Scientist: A glutamate, flanked on its strand by isoleucine and tyrosine, marks the site on our target, a YgiT-type zinc finger protein from Bacillaceae.

The target is: MAAVKERTPTMVQCPCSCGSEMKQTVGTVVHKINGKQIKLHNIPHYECSDCGTIEYNIKQVKVTPLLRYALRHDLNEVDYIDFQKNH

The starting 73-residue minibinder is: SLTIKERAKEIAEIIKNSEDPALIFFDFSGFKSKEEIEELNREILEELKDNPEKMKIVKKNFRKNMKRWLARQ

In silico complex, binder last:
Amino acid sequence: MAAVKERTPTMVQCPCSCGSEMKQTVGTVVHKINGKQIKLHNIPHYECSDCGTIEYNIKQVKVTPLLRYALRHDLNEVDYIDFQKNH
Amino acid sequence: SLTIKERAKEIAEIIKNSEDPALIFFDFSGFKSKEEIEELNREILEELKDNPEKMKIVKKNFRKNMKRWLARQ
């Protein structure tokens, strides 16, 4: 059905050598940027349980604007759902 | 909505300031063409031209993720 938005994959292959599949999930991801840890809550991402690799779908998840927002406002954590409602 | 160039500037800013840029990967599901993805990568690398270490990481990650995207087409 072309009118329904194409869903992102529920599983993707990990880009590292582990060869495992990464499952789509929603949860907290921690980034280390400029000497601080920034927690992104309730953010859709792919996670590899074997190697810890994290990936985002760049077309559907606004992770970069969220991280930029956290850096500009000196925040240690931000909620993706709240960010989407207010931005 | 951001243009490709605007999106590249935001991505490059995060990469420039990240202590662990090799752990930040992007999935290209939803992109309609190889050309669109390649344009984004070119713009990111242009923003990083004065930072060869970060350019190397971005080139490596792009190659892996493009290969994966192509295999799914």
């Amino acid at each position: 059905m072309a009118a329904v938005k194409e869903r992102t994959p529920t599983m993707v292959q990990c880009p590292c050598s582990c060869g495992s599949e990464m499952k789509q999930t929603v949860g907290t991801v921690v980034h280390k940027i400029n000497g601080k840890q920034i927690k992104l809550h309730n953010i859709p991402h792919y996670e590899c349980s074997d190697c810890g690799t994290i990936e985002y779908n760049i077309k559907q998840v606004k992770v970069t604007p969220l991280l930029r927002y956290a850096l500009r406002h000196d925040l240690n954590e931000v909620d993706y759902i709240d960010f989407q409602k207010n931005h | 909505s951001l243009t490709i160039k605007e999106r590249a500037k935001e991505i490059a800013e995060i990469i420039k300031n990240s202590e662990d840029p090799a752990l930040i990967f992007f999935d290209f599901s939803g992109f309609k063409s190889k050309e669109e993805i390649e344009e984004l990568n070119r713009e990111i690398l242009e923003e990083l031209k004065d930072n060869p270490e970060k350019m190397k990481i971005v080139k490596k990650n792009f190659r892996k993720n493009m290969k994966r995207w192509l295999a799914r087409q």

Colleague: All structures and binding outcomes here are computed, not measured. Each round mutates the parent, the best binder so far.

Scientist: What does F26L/S29P do, in the binder's strand and the following loop?

Colleague: Predicted affinity falls, so the starting design stays. Neither version docks convincingly, leaving no contacts to explain the difference.

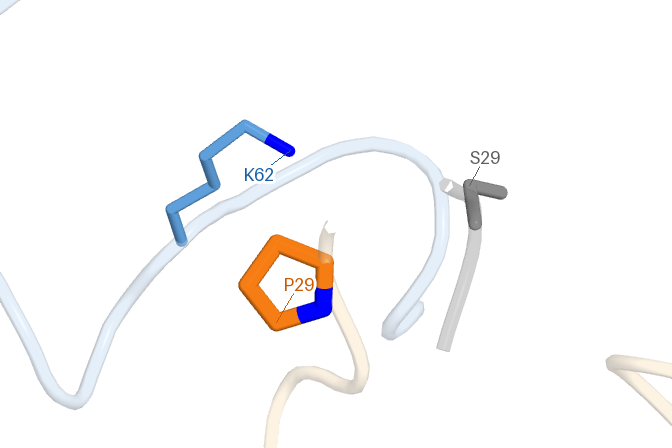
S29P near target K62, with the old binder overlaid on the new pose, the old side chain gray, the new orange and target residues blue. In every panel, a dashed line is a polar contact in that particular model; the text goes by what most predictions agree on, which may be fewer bonds.

Scientist: And E13R/E19D, in the first helix and the loop after it?

Colleague: The modelled interface improves greatly, making this the parent. A credible pose appears, although R13 sits near the like-charged target R68 and D19 holds no lasting contact. Neither observation explains the gain.

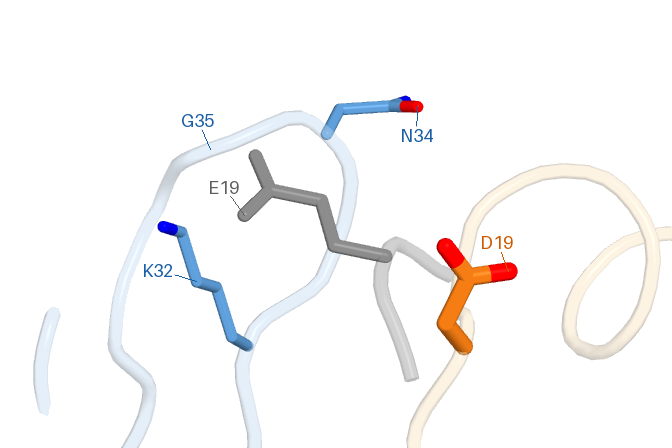
E19D with target K32, N34 and G35.

Scientist: What about R7A/L40F, in the first and second helices?

Colleague: Predicted affinity is far lower, and the pose becomes uncertain. Alanine cannot keep R7's hydrogen bond to the target's I58 backbone. L40 has no steady target contact, but a bulkier ring might disturb the binder's own packing.

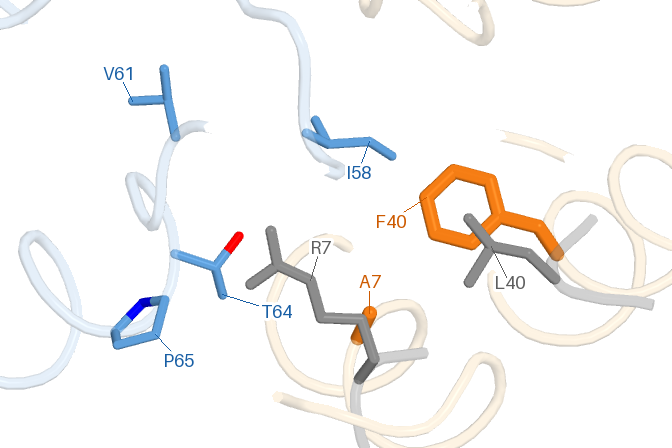
R7A/L40F with target I58, V61, T64 and P65.

Scientist: How does N17Y/S29Q fare?

Colleague: It underperforms badly in silico, without a reliable pose. In the parent, first-helix N17 nestles against target N34, their backbones hydrogen-bonded, while S29 touches target P9 and bonds through its backbone to N57. Either replacement might fit these spots poorly.

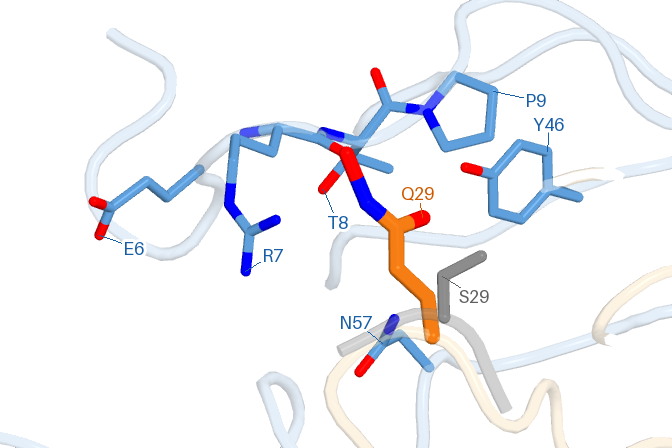
S29Q with target E6, R7, T8, P9, Y46 and N57.

Scientist: And F25K/S29H?

Colleague: Predicted affinity rises, and both mutations carry forward. On the strand, K25 gives up phenylalanine's contact with target P15, stays against E55 and pairs backbones with Y56. Lysine plausibly suits that acidic neighbor. H29 keeps serine's contacts, touches target T8 and adds hydrogen bonds to E6 and the R7 backbone.

Elsewhere, binder F26 gains packing against target Y56 and V63, and binder D19 bonds to the target's G35 backbone, while binder D20 and A22 lose contacts. Neither mutation can take sole credit.

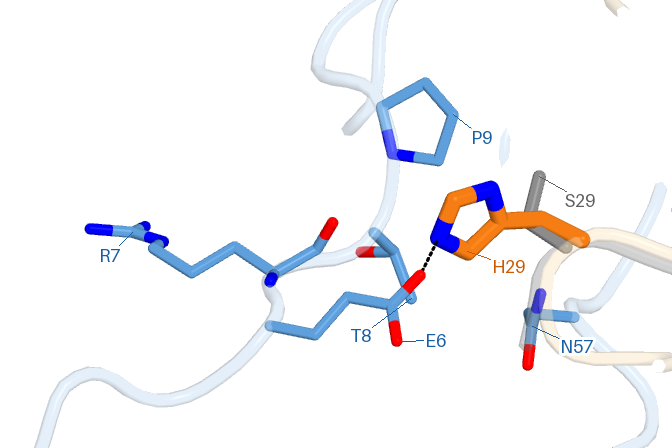
S29H with target E6, R7, T8, P9 and N57.

Scientist: What happens with L23I/K25E?

Colleague: The modelled interface deteriorates sharply, and docking becomes unreliable. Loop residue L23 only grazes the target. Glutamate at 25 would put negative charge beside target E55, so repulsion is a reasonable guess.

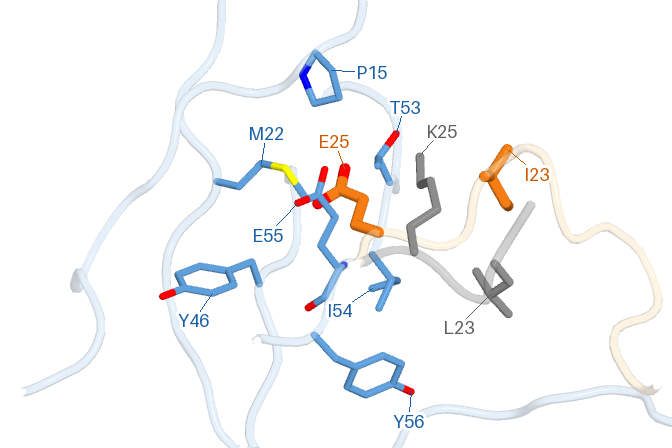
L23I/K25E overlaid on the parent's pose, with target T53, I54, E55 and Y56.

Scientist: And E10M/N65L, in the first and third helices?

Colleague: That pair is computed to be strongly unfavorable. E10 lies against target T64 and P65 and forms a salt bridge with target R68, while N65 hydrogen-bonds to target E55. Their nonpolar replacements hold no steady contacts, and the pose shifts.

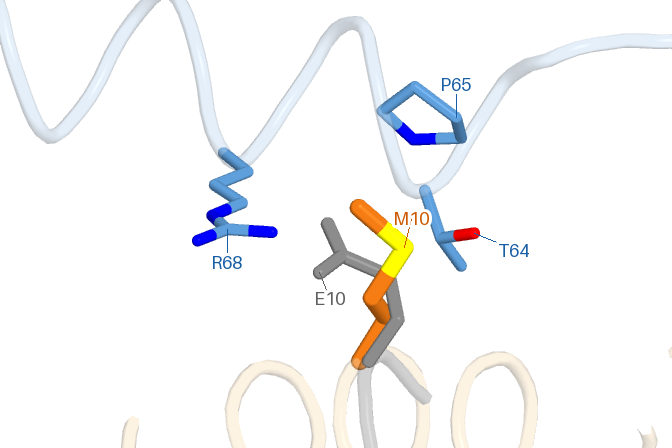
E10M with target T64, P65 and R68.

Scientist: What comes of F31A/N65T?

Colleague: Predicted affinity falls steeply, with no dependable pose. Alanine removes the loop's aromatic ring from target I58 and K59, and threonine may be too short to reach target E55.

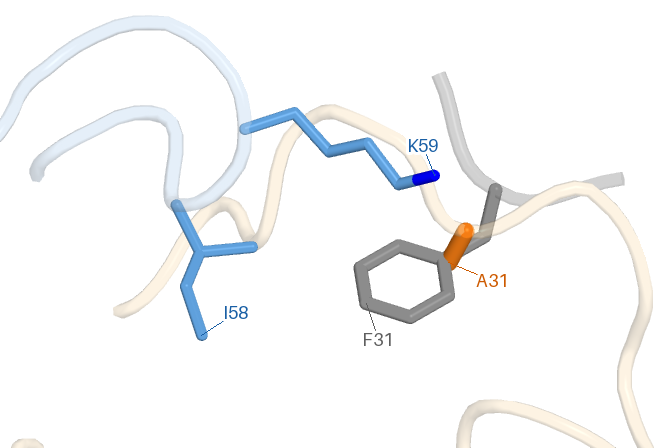
F31A overlaid on the parent's pose, with target I58 and K59.

Scientist: How about R7D/S18E?

Colleague: It underperforms in silico. Whereas R7 sits near like-charged target K59, D7 touches target I58 and forms a salt bridge with K62. Loop position 18 goes from brushing target K32 and I33 to hydrogen-bonding with H31. However, binder E10 loses its bridge to target R68, and binder I14 trades target L67 for V63. Those losses may outweigh the gains.

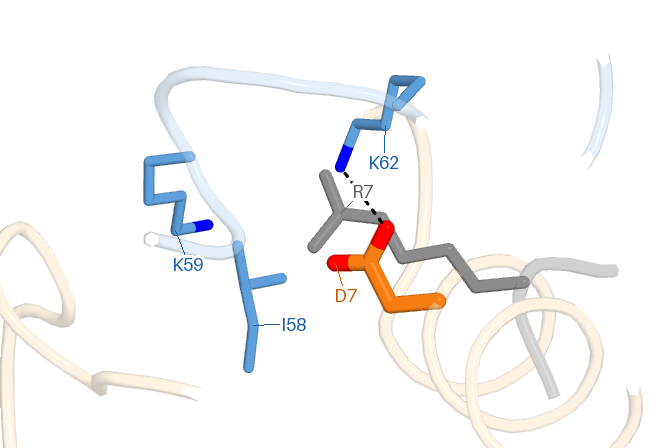
R7D with target I58, K59 and K62.

Scientist: And N17S/D19N?

Colleague: Predicted affinity is much lower. In the parent, N17 and D19 pair backbones with target N34 and K32, and D19 also bonds to the target's G35 backbone. In the variant's different pose, both replacements bond to target T8 instead. Side chains apparently matter even where backbones do much of the bonding.

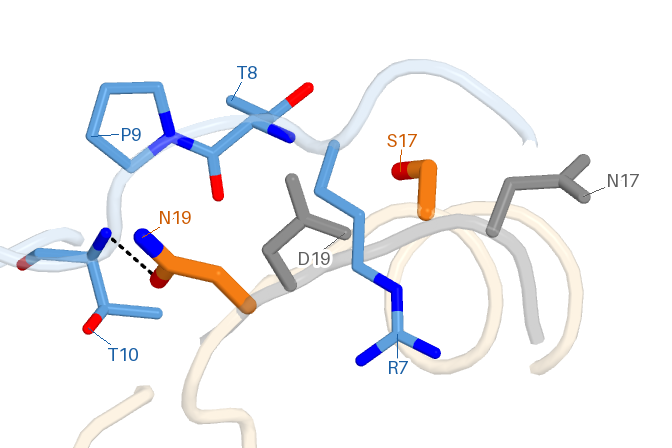
N17S/D19N with target R7, T8, P9 and T10, the old binder overlaid on the new pose.

Scientist: What does D19E/D27S do?

Colleague: The modelled interface deteriorates greatly. Strand residue D27 pairs backbones with target Y56 and I58, despite the negative E55 nearby. The variant docks differently, with S27 at target H41 and N42, and E19 at target T10. Any relief of repulsion seems too small to offset the lost pairing.

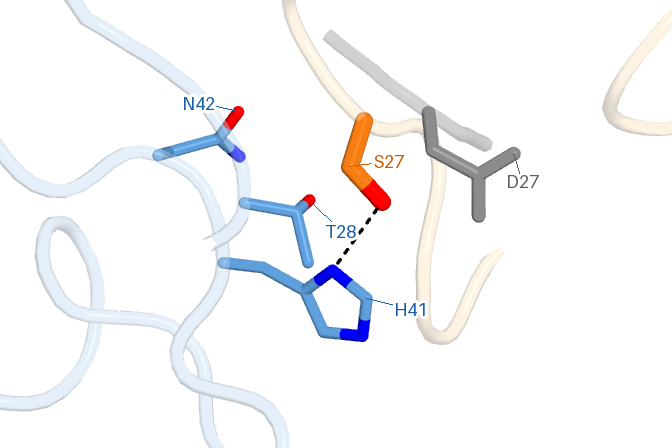
D27S with target T28, H41 and N42, the old binder overlaid on the new pose.

Scientist: And F31Y/N65E?

Colleague: This is computed to be highly unfavorable, and no clear pose emerges. Tyrosine adds a hydroxyl to the ring that meets target I58 and K59, while glutamate could repel target E55 where asparagine donates a hydrogen bond. Either might be responsible.

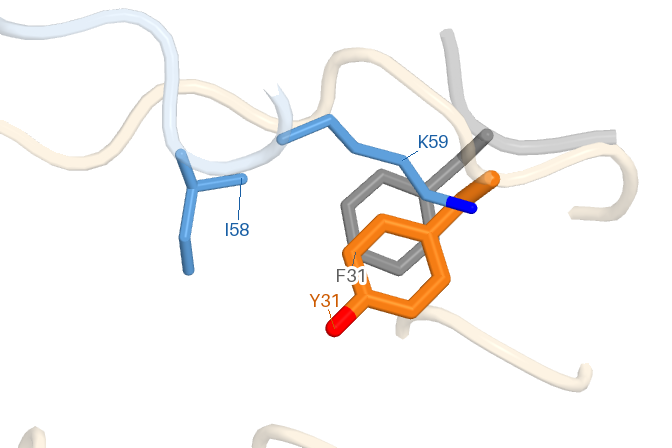
F31Y overlaid on the parent's pose, with target I58 and K59.

Scientist: What about I24T/F28I, on either side of the strand?

Colleague: Predicted affinity falls a long way, and the placement becomes doubtful. I24 only skims target H31 and T64, as F28 does target I58, so direct contacts explain little. These hydrophobic residues may support the binder's fold.

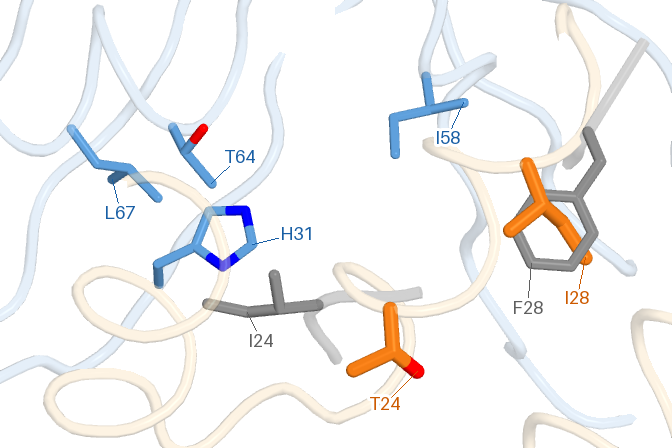
I24T/F28I overlaid on the parent's pose, with target H31, I58, T64 and L67.

Scientist: And R68M, in the binder's third helix?

Colleague: It underperforms severely in silico, leaving no trustworthy pose. Binder R68 rests on target V12 and Q13, hydrogen-bonds to the Q13 backbone and forms a salt bridge with E55. Methionine is also long but lacks the charged tip, suggesting that the polar contacts matter.

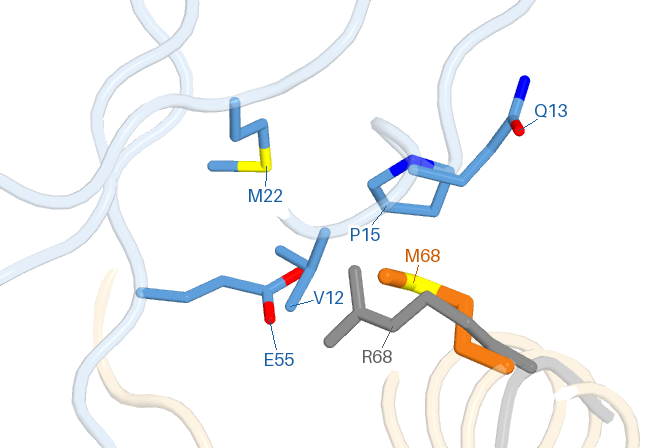
Binder R68M overlaid on the parent's pose, with target V12, Q13, P15, M22 and E55.

Scientist: What happens with E10I/S18W?

Colleague: Predicted affinity is far lower. In the parent, E10 rests on target T64 and P65 and forms a salt bridge with target R68, while S18 makes only light contact. The variant sits elsewhere, with I10 against target I81 and Q84, and W18 against target Q24, T25, P44 and Q60, hydrogen-bonding to the last. Losing the acid at position 10 may be costly, as with E10M, though the bulky tryptophan could also contribute.

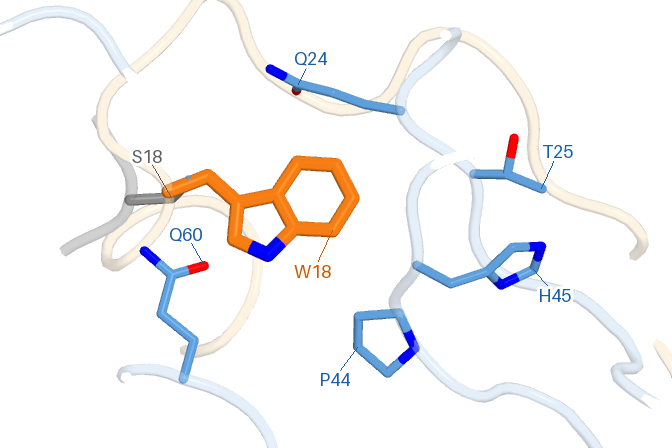
S18W with target Q24, T25, P44, H45 and Q60, the old binder overlaid on the new pose.

Scientist: How does R13E fare?

Colleague: Predicted affinity is higher, and the mutation is kept. Arginine sits near the positive target R68, whereas the restored glutamate packs against it and forms a salt bridge with target R72, probably a better charge match. Binder N17 and K25 also gain hydrogen bonds to target N34 and T53, respectively. This hints that E19D drove the second round's gain, though the background now differs.

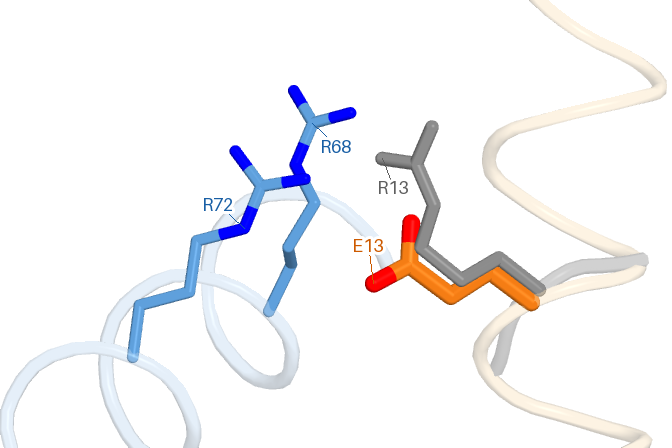
R13E with target R68 and R72.

Scientist: Which design is best overall?

Colleague: This one, carrying E19D/F25K/S29H. It far outperforms the start in silico, with a confidently modelled interface.

Its sequence is: SLTIKERAKEIAEIIKNSDDPALIKFDFHGFKSKEEIEELNREILEELKDNPEKMKIVKKNFRKNMKRWLARQ

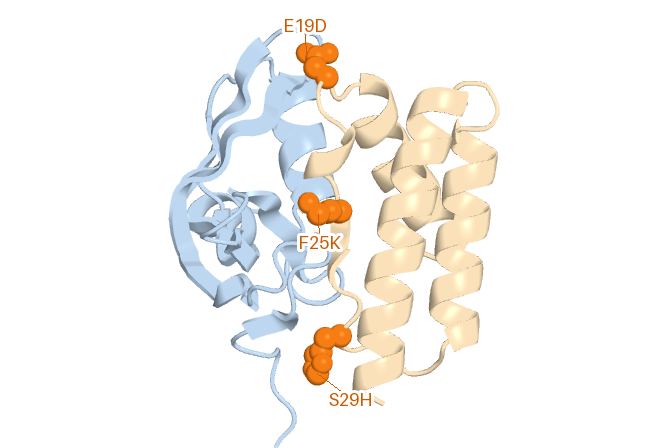
The final complex, with the target pale blue, the binder pale orange and the E19D/F25K/S29H side chains as orange spheres.

Scientist: So what does this target want from a binder?

Colleague: The predictions favor positive charges and hydrogen-bond donors around target E55, supplied by binder K25, N65 and R68. They favor acids at binder 10 and 13, facing the target's helical R68 and R72. Only binder positions 13 and 68 are changed alone, so the other preferences are less certain.

Binder K25 and D27 pair backbones with target Y56 and I58, while the short polar N17 and D19 hold the target's K32 to G35 stretch. Binder H29 offers a polar ring to the target's E6 to P9 loop. Hydrophobic packing comes from binder I14 on the target helix and aromatic F26 and F31 around target I58.

The predictions argue against adding acids near target E55, facing its arginines with positive charge, or trimming the hydrophobic residues flanking the binder's strand. They favor new contacts that leave the existing salt bridges and backbone pairing intact.